The starting design is a 76-residue minibinder that sits with its first two helices against a largely helical patch of KdsD, an arabinose 5-phosphate isomerase from Gammaproteobacteria. All structures and changes in binding described here are computed, not measured.

Target: MLLRVSDLMHQGDRLPRVASGSPLRDALLEITRQGLGFTCVVDPDDRLVGVYTDGDLRRTLDQHADLSGLKVDDVMTAPGKRISPDTLAAEAVRIMEDNRITALAVVDDEGHPVGALHMHDLLASGVI

Starting binder: SEEEEAEEIAALAVNRLLRIYWREGDEKTKEHIERLTKYLPPEIREKALRFVEMVEEGKNPEELMEELAEYFESVV

Backbone model:
């Protein structure tokens, strides 16, 4: 049996998310609360419209001296790399490596976030 | 207050930047840490700068990260 993303992903109340249009402060708070180094950004229909990551934060600070007044949408990665819960864990590793990212949003067929996967989850499982 | 809000957003950013620096050790991230920690209590700034020094020296800063995490959790 091959491991799939759904076997390893964080879900439910462990899924980092903020609403589109939120102040950047709220995204940083959610990233801190959930501890996965990123958050999903969702529209009013709960569809993924982007992600905000630690990498995005570094780039934001390279271009903005002051984070006040920024909305997450202004500085997020959109549309954001995403995978299916049915994706094999090994394929998720390849996607992370190819895109130089350490976390991925997991979405269903309708684009709703259903999970979050971090590289350390793959390490802990023995996939890598 | 505005001072509490400035401290909070700086703390949230510094928390993430310390982890980035631990992984990557890049000069720009160090510069952002040095700038943003000026908004934090002096004790916290000192610990964050010590964290950066430990990473540069090849030492394990895990205990400092745990101490800083207590502060970062308290700001929220």
């Amino acid at each position: 049996m091959l491991l799939r993303v759904s076997d390893l992903m964080h879900q439910g109340d462990r899924l980092p998310r903020v609403a589109s249009g939120s102040p950047l402060r709220d995204a940083l708070l959610e990233i801190t609360r959930q501890g996965l180094g990123f958050t999903c950004v969702v529209d009013p229909d709960d569809r993924l419209v982007g992600v905000y990551t630690d990498g995005d934060l570094r780039r934001t600070l390279d271009q903005h001296a002051d984070l006040s007044g920024l909305k997450v949408d202004d500085v997020m990665t959109a549309p954001g790399k995403r995978i299916s819960p049915d994706t094999l864990a090994a394929e998720a590793v390849r996607i992370m490596e190819d895109n130089r990212i350490t976390a991925l949003a997991v979405v269903d067929d309708e684009g709703h976030p259903v999970g979050a996967l971090h590289m350390h989850d793959l390490l802990a499982s023995g996939v890598i | 207050s505005e001072e509490e809000e400035a401290e909070e957003i700086a703390a949230l950013a510094v928390n993430r930047l310390l982890r980035i620096y631990w992984r990557e050790g890049d000069e720009k991230t160090k510069e952002h840490i040095e700038r943003l920690t000026k908004y934090l209590p002096p004790e916290i700034r000192e610990k964050a700068l010590r964290f950066v020094e430990m990473v540069e020296e090849g030492k394990n800063p895990e205990e400092l990260m745990e101490e800083l995490a207590e502060y970062f959790e308290s700001v929220v």

On binder helix 1, E8 pairs with target R25, I9 lies against target R25 and L67, and L12 covers target L28, L29 and T32. Binder R16 reaches across target I31 and L57 to a salt bridge with D54, and binder I20 rests on target D54 and R58. That arginine also pairs with D26 in the binder's loop. Binder L17, H32 and L36 gather around target L61, while binder R35 hydrogen-bonds to the backbone of target A65.

The first mutant, E7R, is predicted to bind about as well as the starting design. Neither side chain at this helix 1 position holds a contact with the target, which probably explains why reversing the charge matters so little. E7 stays.

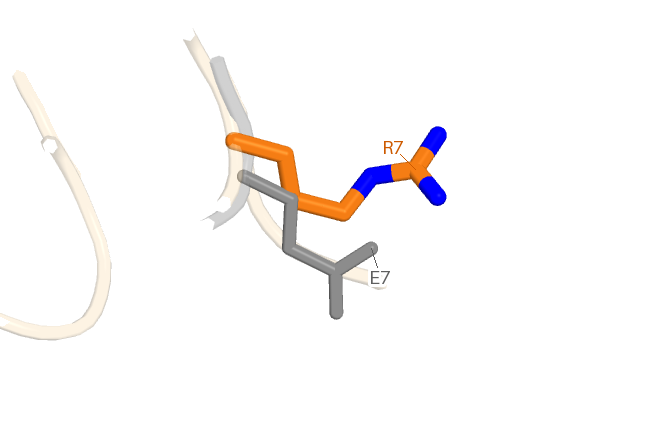
E7R, with the old side chain in gray and the new in orange; target residues, blue in other close-ups, are too distant to appear. Here and below, any dashes link polar atoms that lie close in one sampled model; the text counts only contacts that most of the models share.

D26E is expected to reduce affinity sharply. The loop aspartate forms a salt bridge with target R58, and although glutamate keeps the charge, the mutant cannot be placed reliably on the target. There are no trustworthy new contacts to explain the loss.

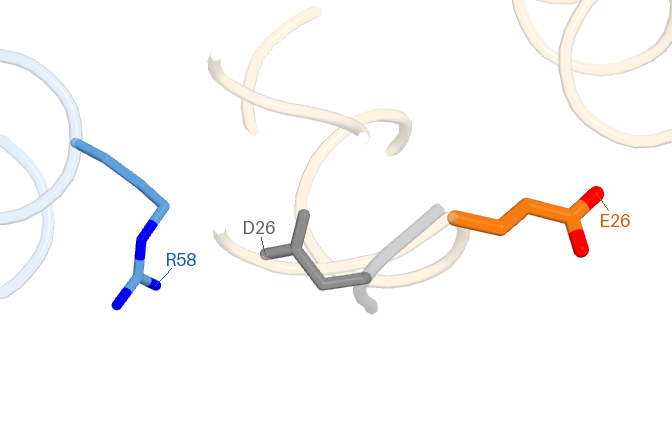
D26E beside target R58, with the mutant laid onto the earlier design's pose.

With I20K, the modelled interface improves. Lysine lies against target D54 and R58 as isoleucine did, despite bringing a positive charge near the arginine. Around it, binder R23 gains a salt bridge to target D54, and binder K28 and H32 settle against R58, which loses its pairing with binder D26. The benefit may come from this rearrangement. The I20K mutant becomes the parent sequence.

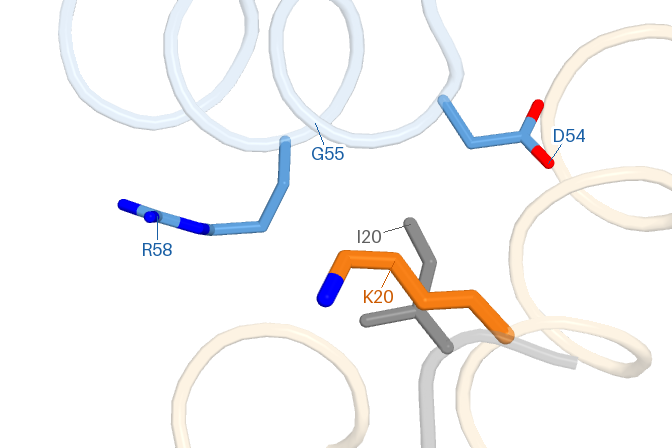
I20K with target D54, G55 and R58.

E8Q leaves predicted binding essentially unchanged and is not kept. Glutamine gives up the salt bridge to target R25 but still rests against it, suggesting that the charge pair is dispensable.

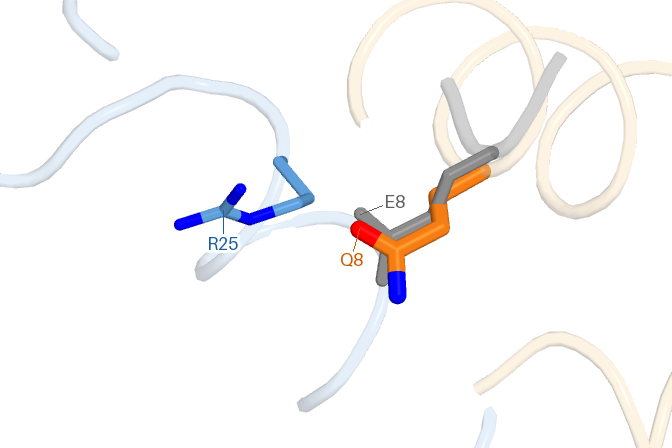
E8Q next to target R25.

The N15Y mutant is predicted to bind more weakly. Asparagine on helix 1 only grazes target T32, whereas tyrosine packs against it. The added contact does not explain the decline, though a bulky ring may be a poor match for this spot.

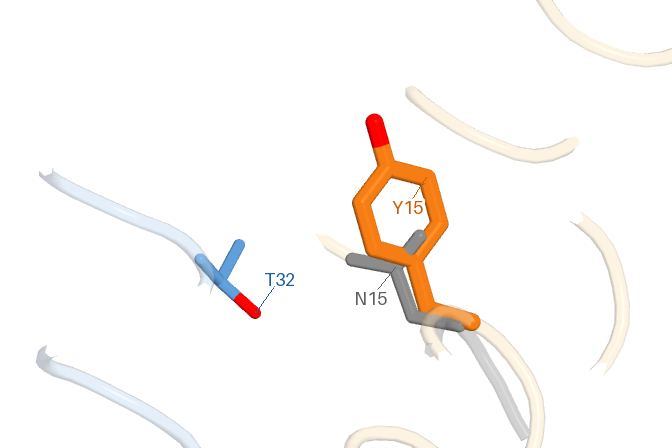
N15Y and target T32.

Back in the loop, D26R is expected to have little effect on affinity. In the parent sequence, D26 now only brushes target R58, so there is no salt bridge left for it to lose. Arginine puts like charges close together, and binder K20 and R23 lose contacts with target D54, apparently at little net cost. D26 is retained.

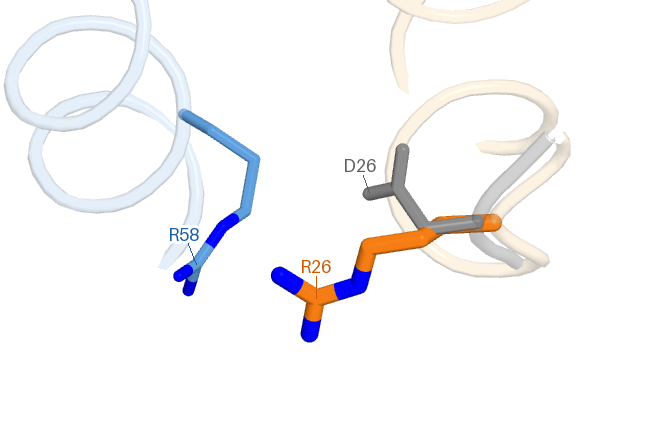
D26R near target R58.

L12I is predicted to bind much worse. In the parent sequence this leucine touches target R25, L28 and L29; isoleucine keeps only the two leucines, and several contacts farther along helix 1 disappear. Isoleucine is similarly hydrophobic but branches closer to the backbone, so its shape may alter how the helix seats.

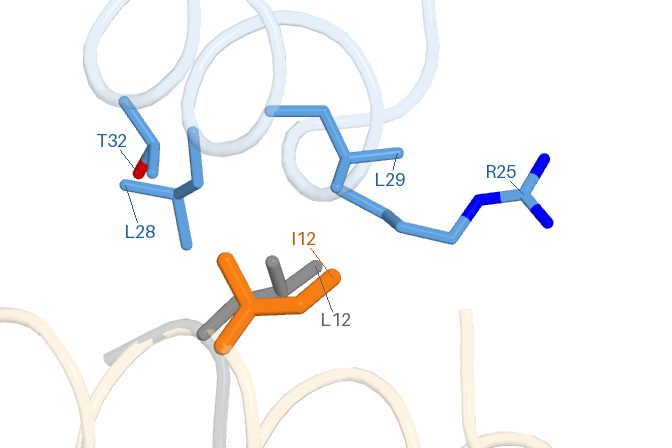
L12I among target R25, L28, L29 and T32.

The modelled interface deteriorates badly with E8W. Tryptophan replaces the salt bridge to target R25 with packing, but glutamine did so harmlessly, making bulk the likelier problem. Binder R16 and K20 also lose packing against target D54, and binder L17 leaves target L57.

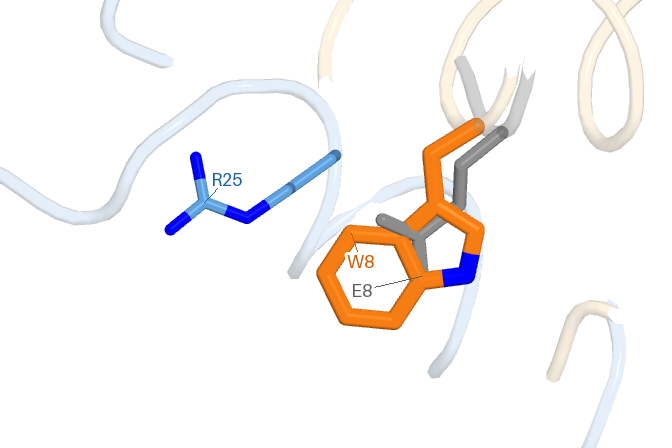
E8W beside target R25.

N15L is expected to be a weaker binder. The light touch on target T32 gives way to no lasting contact, and binder R23 loses its salt bridge to target D54. Since tyrosine also fares worse, this position may prefer a small polar side chain.

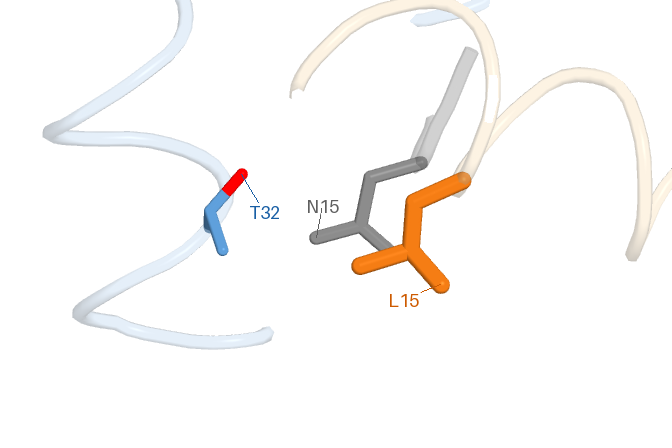
N15L with target T32.

On helix 2, R35L is predicted to bind far more weakly. The parent's arginine skims target L61, H64 and A65, while leucine skims only L61, and binder R16 and L17 lose some packing. That is a large penalty for such light contacts. Arginine's ability to hydrogen-bond to the target backbone, seen in the starting design and several mutants, may be what leucine lacks.

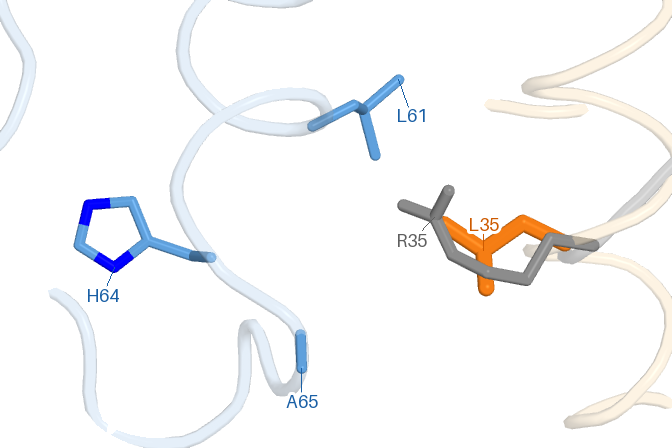
R35L near target L61, H64 and A65.

L17E is expected to reduce affinity. Leucine contacts both target L57 and L61, but glutamate keeps only L61, and neighboring binder R16 loses packing too. A carboxylate is probably costly to shield from water beside these two leucines.

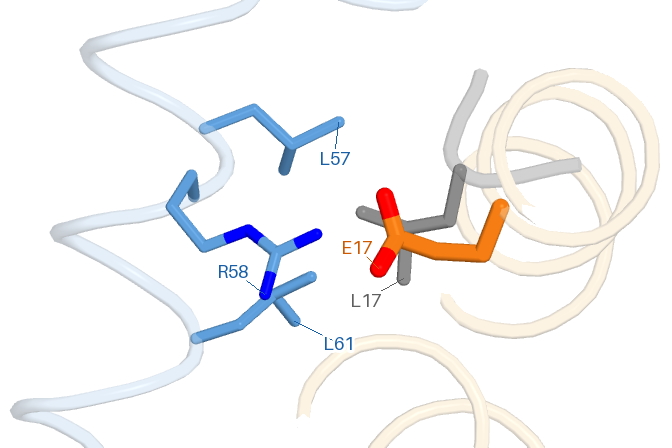
L17E with target L57, R58 and L61.

R16Y is predicted to bind on a par with the parent sequence and is not carried forward. Arginine lies across target I31, D54 and L57, with a hydrogen bond to T32 and a salt bridge to D54. Tyrosine packs against all four and hydrogen-bonds to D54, so a positive charge seems unnecessary if the site stays filled.

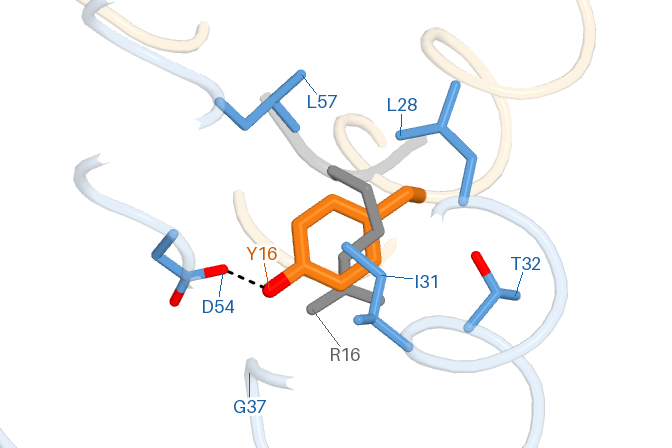
R16Y amid target L28, I31, T32, G37, D54 and L57.

At the same position, R16D is expected to be a much weaker binder. Of arginine's packing contacts, the short aspartate retains only target L57, and it sets a negative charge beside target D54. Lost coverage and repulsion plausibly both contribute.

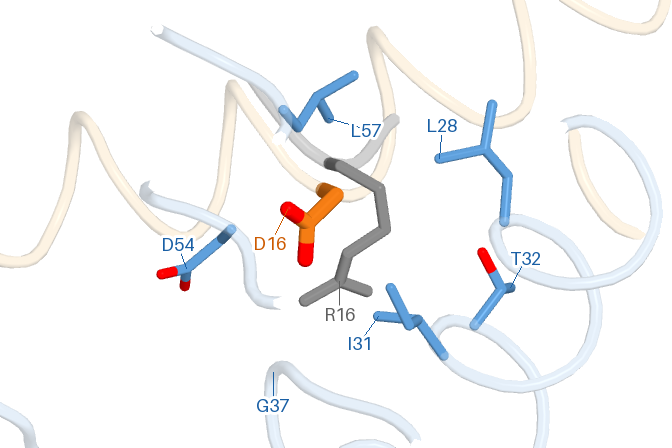
R16D with target L28, I31, T32, G37, D54 and L57.

With L17D, the modelled interface deteriorates severely. Packing against target L57 and L61 is reduced to glancing contact with R58 and L61, and binder R16 loses its packing as well. The penalty exceeds glutamate's, perhaps because aspartate brings the same charge with less hydrocarbon to lay against L61.

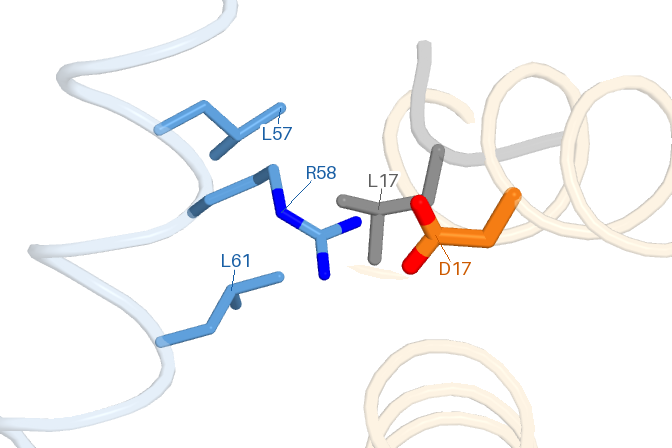
L17D beside target L57, R58 and L61.

R16I is predicted to bind more tightly. Isoleucine gives up the salt bridge to target D54 and the hydrogen bond to T32, but keeps the packing on I31, D54 and L57 and adds target L28. This mostly hydrophobic site appears to reward a compact nonpolar side chain more than it does arginine's polar bonds. R16I joins I20K in the parent sequence.

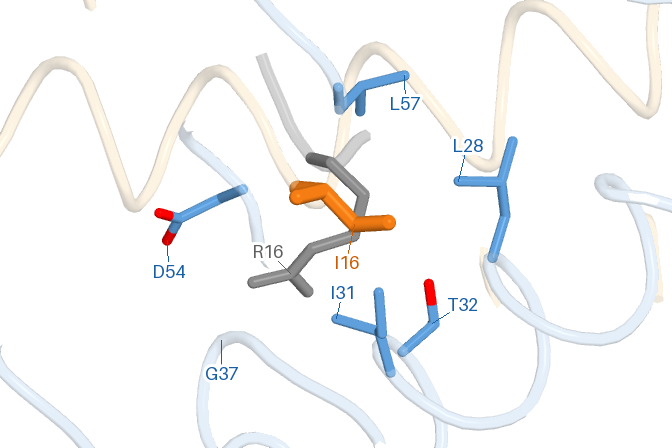
R16I among target L28, I31, T32, G37, D54 and L57.

E8D makes no appreciable difference to predicted affinity, so E8 remains. The shorter acid still reaches target R25 for a salt bridge, and the other contacts hold.

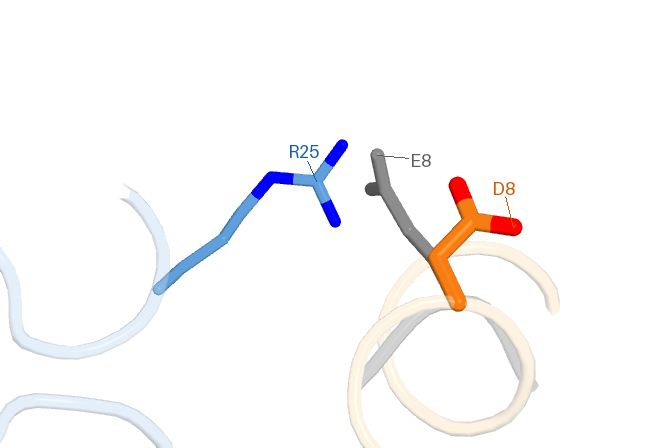
E8D and target R25.

The K20L mutant is expected to bind about as tightly as the parent sequence and is not adopted. Leucine keeps lysine's contact with target D54 and packs against R58 without the like charge, while binder E24 gains a salt bridge to R58. These favorable-looking changes bring no clear gain, and the contacts do not say why.

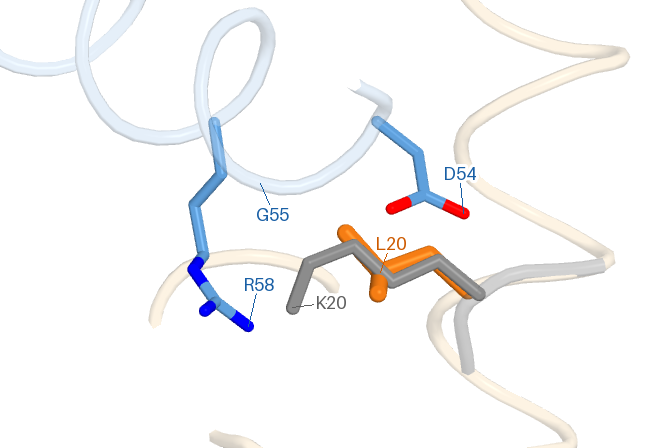
K20L near target D54, G55 and R58.

Predicted binding also holds level with K20H. Histidine rests on target D54 as lysine does and adds a hydrogen bond to it, while binder D26 regains its salt bridge to target R58. The nearby charged residues seem able to trade partners to accommodate different side chains. K20 stays.

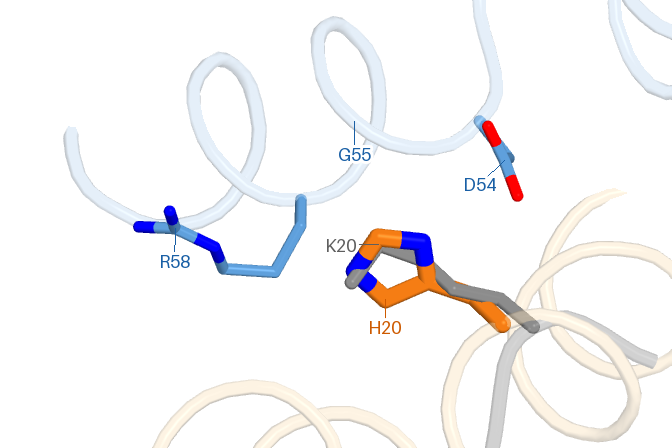
K20H with target D54, G55 and R58.

The best design overall carries I20K and R16I, and is predicted to bind far better than the start, with a confidently modelled interface.

Final binder: SEEEEAEEIAALAVNILLRKYWREGDEKTKEHIERLTKYLPPEIREKALRFVEMVEEGKNPEELMEELAEYFESVV

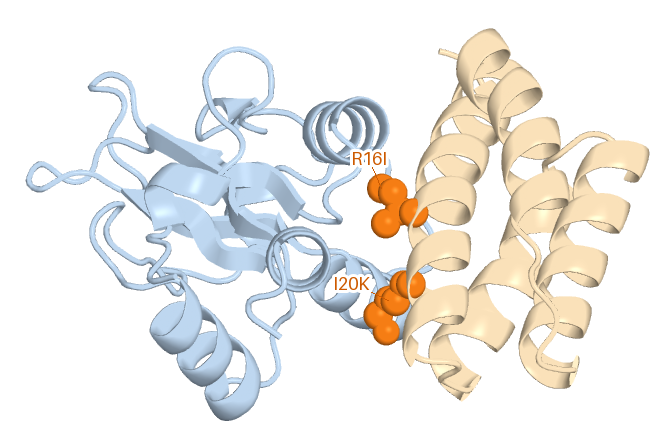
The final complex, with the target in pale blue, the binder in pale orange and the I20K and R16I side chains as orange spheres.

For this target, the predictions favor a hydrophobic face on binder helix 1, with positions 12, 16 and 17 covering target L28, L29, I31 and L57. Shape matters: position 12 prefers leucine to isoleucine, position 16 prefers isoleucine to arginine or tyrosine, and position 17 does best with leucine among the residues tried. Binder I9, H32, L36 and V76 add packing, though no mutant tests them.

Beside target D54 and R58, binder position 20 does better with lysine than isoleucine, and leucine or histidine serves about equally once I16 is present. The models also favor keeping binder N15 and R35, and accept glutamate, aspartate or glutamine at position 8. They argue against aspartate at 16, either acid at 17, tryptophan at 8, large hydrophobic residues at 15, leucine at 35 and, at least in the starting design, glutamate at 26.